# Edits to a minibinder for a Clostridium phage tail assembly chaperone

A phenylalanine set between glutamates on one helix stood out at the binding site of this target, the phage tail assembly chaperone TAC from an unclassified Clostridium. Nothing here was measured: every structure and outcome was predicted.

Target sequence, possibly one domain of the protein: MKRLVITEDQYRKPLLSLNLGGKEYIIKEVYGKYADEMFDIADKIQETKEGTKEQMQLINEMMNLVLCKANNVPEDVYNKLSFTVKMEIFEAIQDNAEESKEDLKKTETVIEK

Starting binder, 63 residues: QSERERAERREKRRQLKEARRRLREVEEGGGGEEEREEAFREYMRPFVLYLQFFASIFREELQ

In silico complex, binder last:
Amino acid sequence: MKRLVITEDQYRKPLLSLNLGGKEYIIKEVYGKYADEMFDIADKIQETKEGTKEQMQLINEMMNLVLCKANNVPEDVYNKLSFTVKMEIFEAIQDNAEESKEDLKKTETVIEK
Amino acid sequence: QSERERAERREKRRQLKEARRRLREVEEGGGGEEEREEAFREYMRPFVLYLQFFASIFREELQ
Repeated sequence: MKRLVITEDQYRKPLLSLNLGGKEYIIKEVYGKYADEMFDIADKIQETKEGTKEQMQLINEMMNLVLCKANNVPEDVYNKLSFTVKMEIFEAIQDNAEESKEDLKKTETVIEK
Repeated sequence: QSERERAERREKRRQLKEARRRLREVEEGGGGEEEREEAFREYMRPFVLYLQFFASIFREELQ
């Protein structure tokens, strides 16, 4: 009898290796209900006036969702990071997520030729 | 359409990285509180727009 093994890396692509205070965290793709929550927060951010505390709180909520709730960064570690550092981390995650998608599209195009 | 969308995303990313560089320069150059607040807003604006592109990537996969 053959066993089907699907590892987390096969269905949740790693996006960033993050070292915080000497401890390493592997940040992976957002999935399931967390992806739905991320969409809801993104919509709320879009509706919020630019530069307000409300918008900053929503942005922090999205970053907490991605790093803590959907991944393994402890909230007490996350809360010690400055807002600017949080944004830099999230920017790197976004960059890697976009590059991964482009690589797949390029591969598909070559195969069709 | 798809190429135009990708070009827009690359331009937004370029603007974001430029704004982050400027914020860092103001912080390292010892700029005043008002100057730092302005540079932060200039970074936050494109960051919010870039978040929309990030979310859209996952929406395409969930269709």

The prediction could not place the starting binder on the target with confidence.

## 1. Y50→R

With Y50→R, in the binder's second helix, the design came out ahead in the prediction and became the best design so far. Where the tyrosine version had no reliable placement, the arginine lay against target Q94 and formed salt bridges with D95 and E98. A long, positive side chain probably suited this acidic stretch.

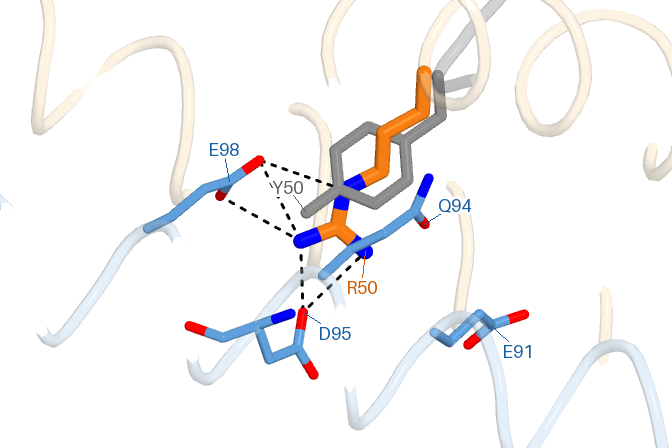
Y50→R near target Q94, D95 and E98, with the old side chain gray, the new one orange and target residues blue. In every panel, a dashed line is a polar contact in that particular model; only those that persist from model to model count as bonds in the text.

## 2. M44→F and L51→M

Computed binding went up with M44→F and L51→M, and both second-helix edits were kept. Position 44 still touched target F83 and M87, position 51 still touched M62 and F90, and each now reached target I59. Fuller packing of this hydrophobic surface may explain the gain, though neither edit could be credited alone. Elsewhere, binder K17 gained a salt bridge to target E91, while binder R9 lost one to E102.

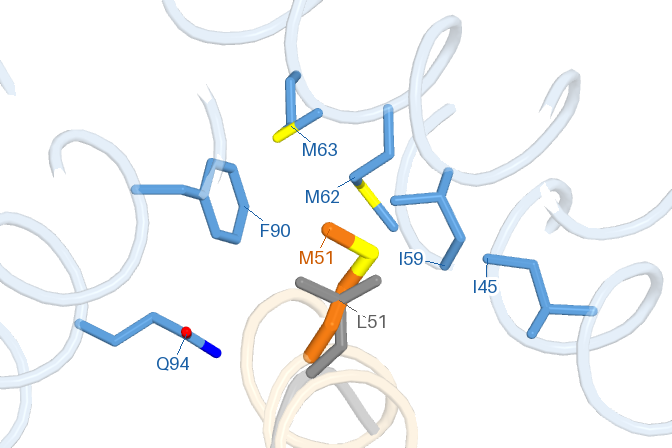
L51→M among target I59, M62 and F90.

## 3. F40→Y and F44→Y

The pair F40→Y and F44→Y fell far behind in the prediction and was dropped. Both phenylalanines had rested on target F83 and M87, with binder F40 also against M56 and F44 against I59. The tyrosine version could not be positioned reliably. Burying a hydroxyl without a hydrogen-bond partner is costly, which may have mattered at either position.

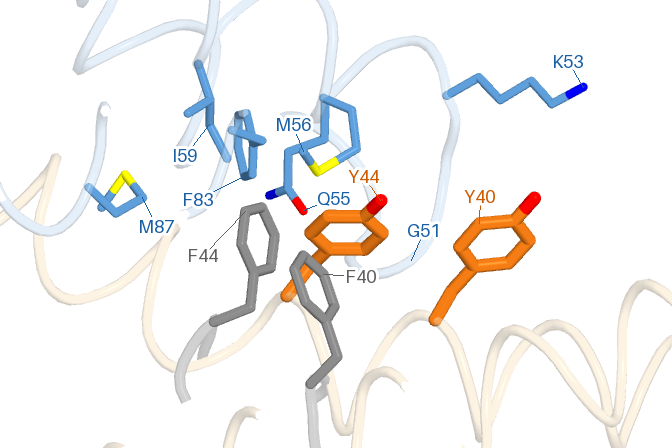
F40→Y and F44→Y beside target M56, I59, F83 and M87.

## 4. A55→V

A55→V raised computed binding and was carried forward. The alanine, in the second helix, had only grazed target M38 and F39; valine settled against both and against A42, apparently filling spare room. Binder Q52 also gained a hydrogen bond to the backbone of target A42, and binder E61 a salt bridge to target K101.

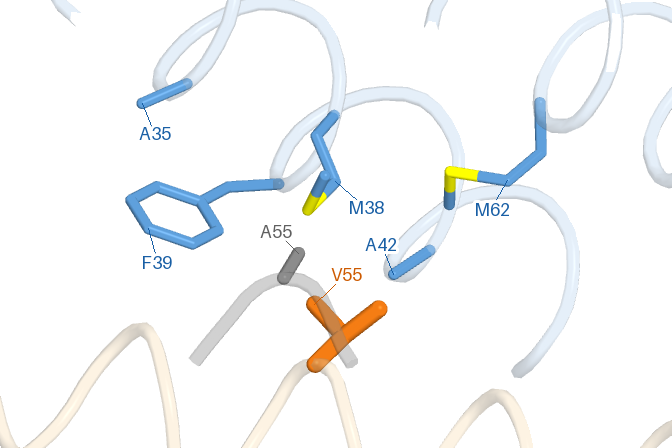
A55→V facing target M38, F39 and A42.

## 5. L16→I and R50→K

Computed binding dropped steeply with L16→I and R50→K, so neither was retained. Binder L16, in the first helix, had leaned on target E91, while binder R50 had a backbone hydrogen bond to Q94 and salt bridges to D95 and E98. Afterwards, no dependable binding mode remained. Lysine keeps the charge but lacks arginine's broad hydrogen-bonding group, and isoleucine favors helices less than leucine; either could have contributed.

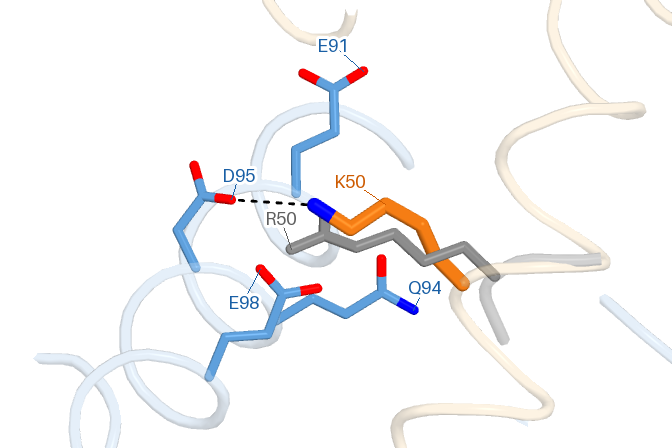
R50→K near target Q94, D95 and E98.

## 6. F58→L

F58→L left computed binding about level and was not adopted. The phenylalanine, late in the second helix, had spanned target V30, A35, M38 and F39, whereas leucine touched only M38 and F39. The ring's extra reach seemed dispensable.

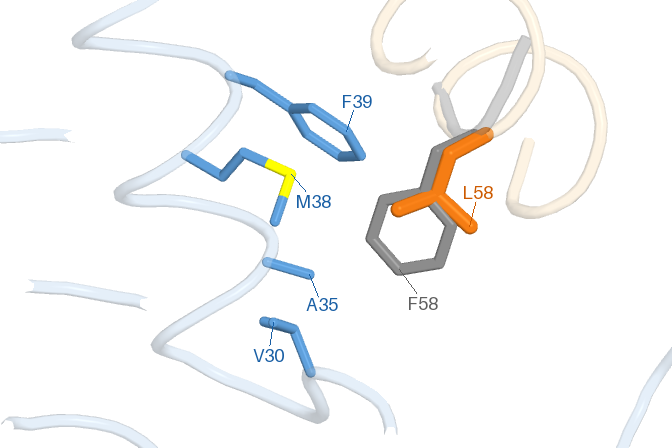
F58→L beside target V30, A35, M38 and F39.

## 7. L16→T and M51→L

Together, L16→T and M51→L came out behind in the prediction and were set aside. Threonine still touched target E91. Leucine at 51 held on to target M62 and F90 but lost I59, and binder Q52 stopped packing against target A42 and I45. This was consistent with methionine's reach being useful, although threonine's weak preference for helices could also have been responsible.

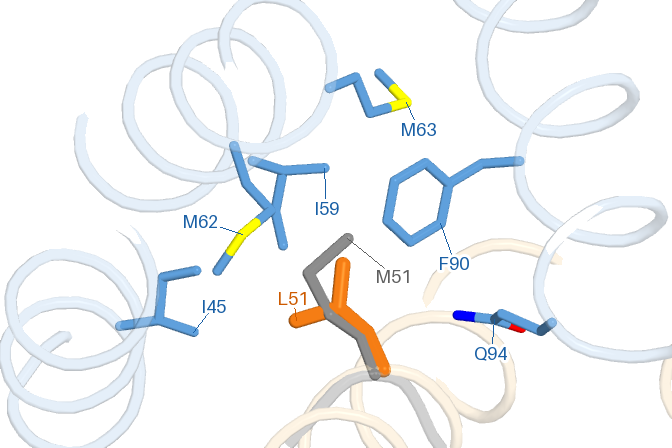
M51→L among target I59, M62 and F90.

## 8. F47→Y

F47→Y sent computed binding far down and was discarded. The phenylalanine, midway along the second helix, had nestled among target I59, M63, M87, F90 and E91. With tyrosine, the model no longer settled on a trustworthy complex. This mostly nonpolar pocket probably lacked either room or a partner for the hydroxyl.

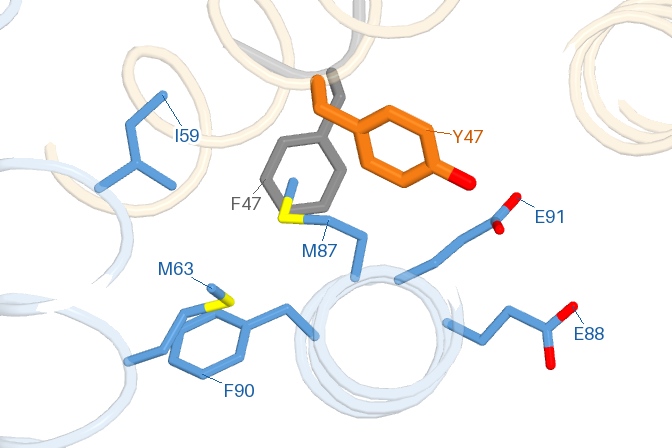
F47→Y surrounded by target I59, M63, M87, F90 and E91.

## 9. M51→Q

The design with M51→Q finished far behind in the prediction, and methionine stayed. It had packed against target I59, M62 and F90, while glutamine left the binder's placement uncertain. The two side chains are similar in length, so the likely trouble was a polar amide in hydrophobic surroundings.

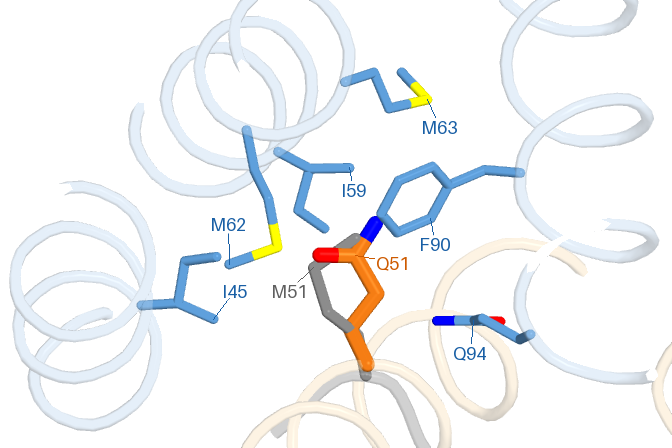
M51→Q facing target I59, M62 and F90.

## 10. F58→I

F58→I came out ahead in the prediction, giving a new best design so far. Of the ring's partners, target V30, A35, M38 and F39, isoleucine kept only F39. Binder F47 also lost contact with target M63, and binder L62 with F39. The contacts explained neither the gain nor why isoleucine helped where leucine had not.

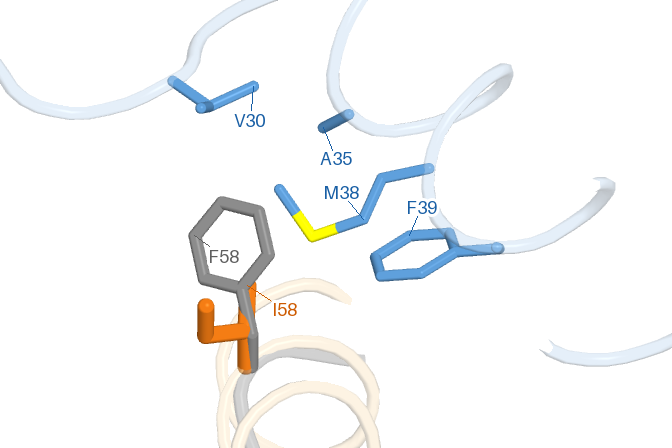
F58→I beside target V30, A35, M38 and F39.

## 11. R13→Y

Computed binding hardly moved with R13→Y, which was not kept. In the first helix, arginine had rested against target D95; tyrosine instead lay on E98 and hydrogen-bonded to it. One contact with the acidic stretch seemed about as good as the other.

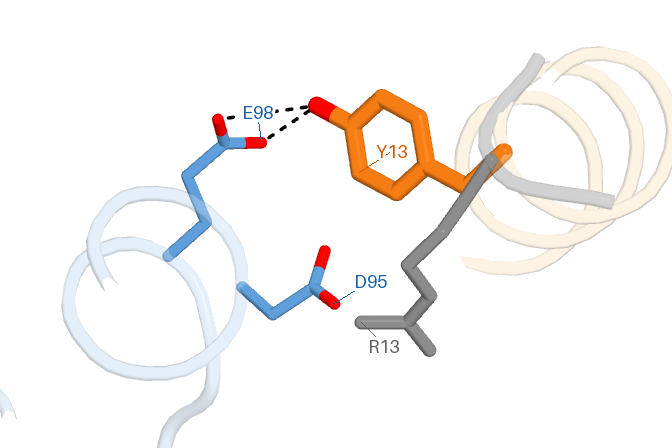
R13→Y near target D95 and E98.

## 12. R10→K and R20→I

Combining R10→K and R20→I in the first helix put the design far behind in the prediction, and both were dropped. Position 10 made no lasting target contact before or after. Binder R20 had packed against target E88 and paired with E91, whereas isoleucine touched T84 and M87. The binder shifted, losing salt bridges from its K17 to target E91 and D95 and from its R24 to E88. Removing the charge at 20 was the likelier cause, though this design did not isolate it.

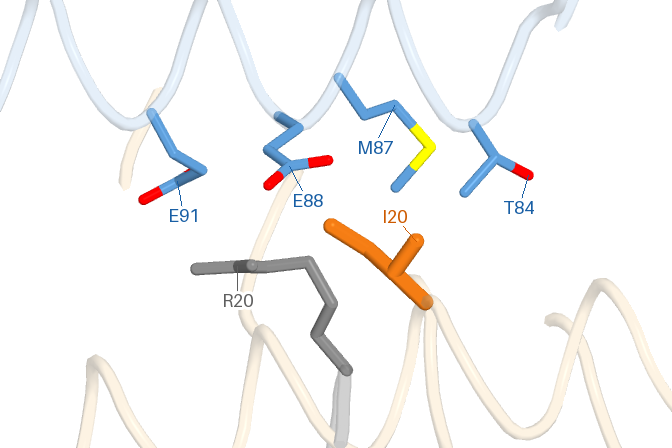
R20→I beside target T84, M87, E88 and E91.

## 13. Q52→F

Q52→F ran about even in the prediction, so glutamine remained. It had packed on target A42 and I45 and hydrogen-bonded to the A42 backbone. Phenylalanine gave up that bond but extended the packing to Q46. Binder R59 also lost its hydrogen bond to the target F39 backbone, and binder E61 came near the like-charged target E29. Gains and losses may have cancelled.

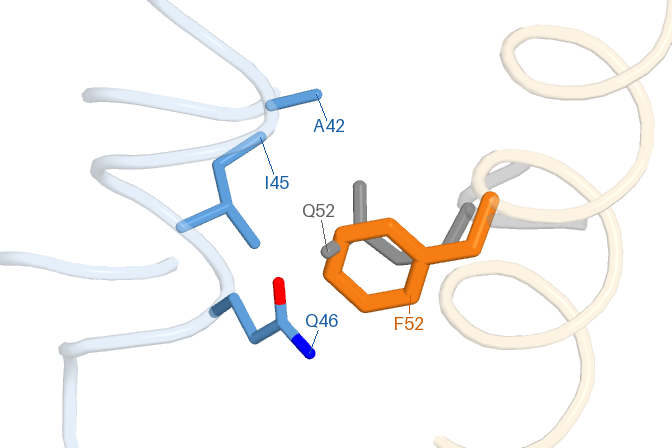
Q52→F against target A42, I45 and Q46.

## 14. R20→S

R20→S lowered computed binding sharply and was rejected. Serine hydrogen-bonded to target E88, but the arginine's salt bridge to E91 vanished, as did the one from binder K17 to E91. As a lone edit, this supported the inference that position 20 needed a long, positive side chain facing these glutamates.

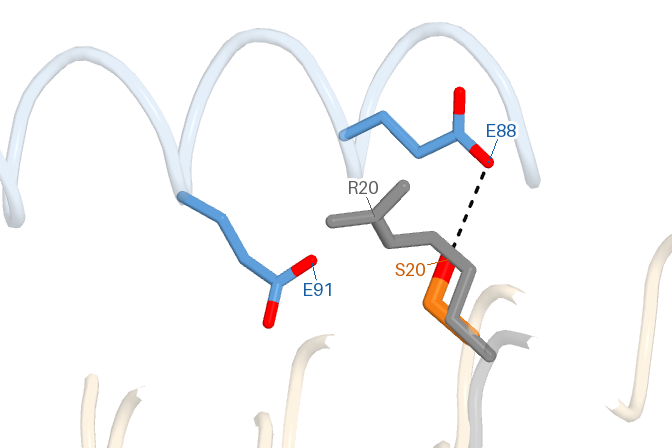
R20→S near target E88 and E91.

## 15. R41→M

Computed binding rose with R41→M, and the edit was kept. The arginine, in the second helix, had no persistent partner on the target, whereas methionine lay against G51 in a target loop. Glycine leaves its backbone exposed, which plausibly offered a resting place for a flexible nonpolar side chain.

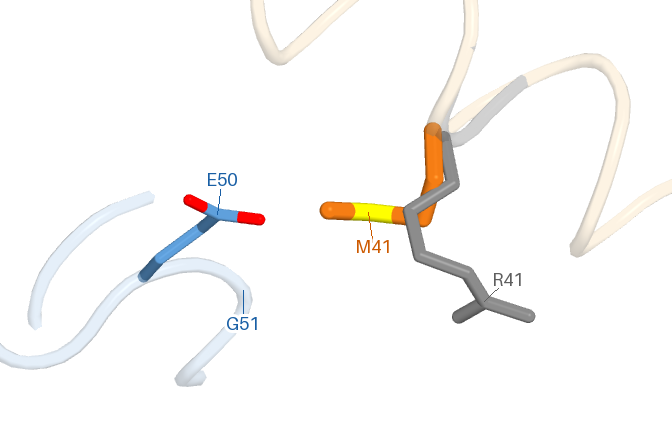
R41→M next to target E50 and G51.

## 16. Q52→L

With Q52→L, computed binding was essentially unchanged, and the edit was not taken up. Like phenylalanine, leucine packed on target A42, I45 and Q46 without glutamine's hydrogen bond to the A42 backbone. Extra packing again appeared to be a fair exchange for that bond.

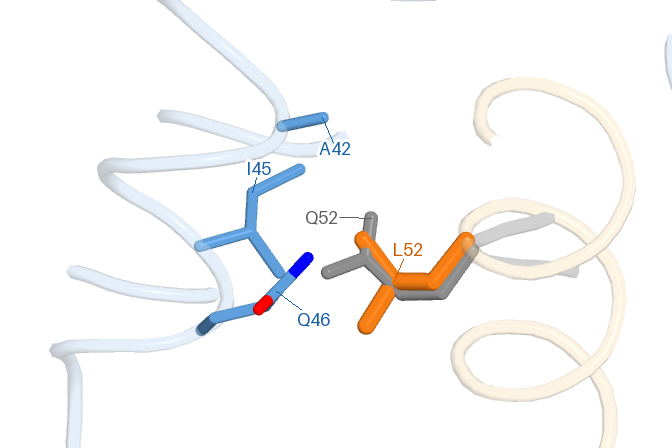
Q52→L against target A42, I45 and Q46.

## What this target wants from a binder

The best design overall was the fifteenth, carrying R41→M, M44→F, Y50→R, L51→M, A55→V and F58→I. It came out far ahead of the start in the prediction, with a confidently modelled interface.

Final sequence: QSERERAERREKRRQLKEARRRLREVEEGGGGEEEREEAFMEYFRPFVLRMQFFVSIIREELQ

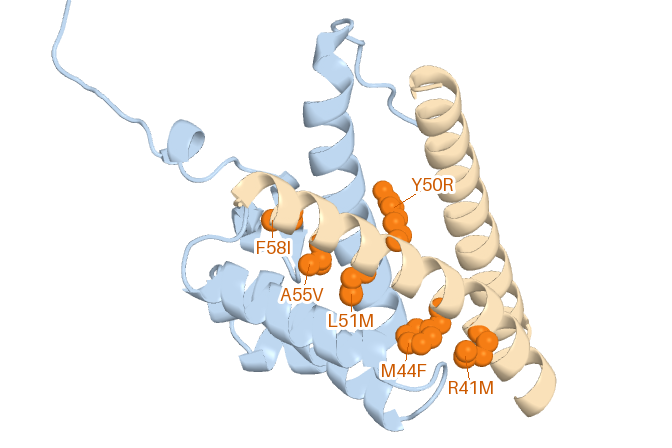
The final complex, with the target pale blue, the binder pale orange and side chains that differ from the start as orange spheres.

The predictions favored a nonpolar face on the binder's second helix. Binder F40, F44, F47 and M51 formed its core, covering target M56, I59, M62, F83, M87 and F90. Beside it, binder V55 and I58 met the patch around target F39, and binder M41 reached the target loop at G51.

They also favored long, positive side chains along the target's acidic edge, notably binder R20 against E88 and E91, and binder R50 against D95 and E98. Binder K17 added salt bridges there, though it was never edited. Positions 13 and 52 tolerated the alternatives tried.

The clearest things to avoid, by these predictions, were polar groups in the core, such as tyrosine at 47 or glutamine at 51, and a short, uncharged residue at 20. Tyrosine at 40 or 44 and lysine at 50 also deserved caution, although each appeared only alongside another edit.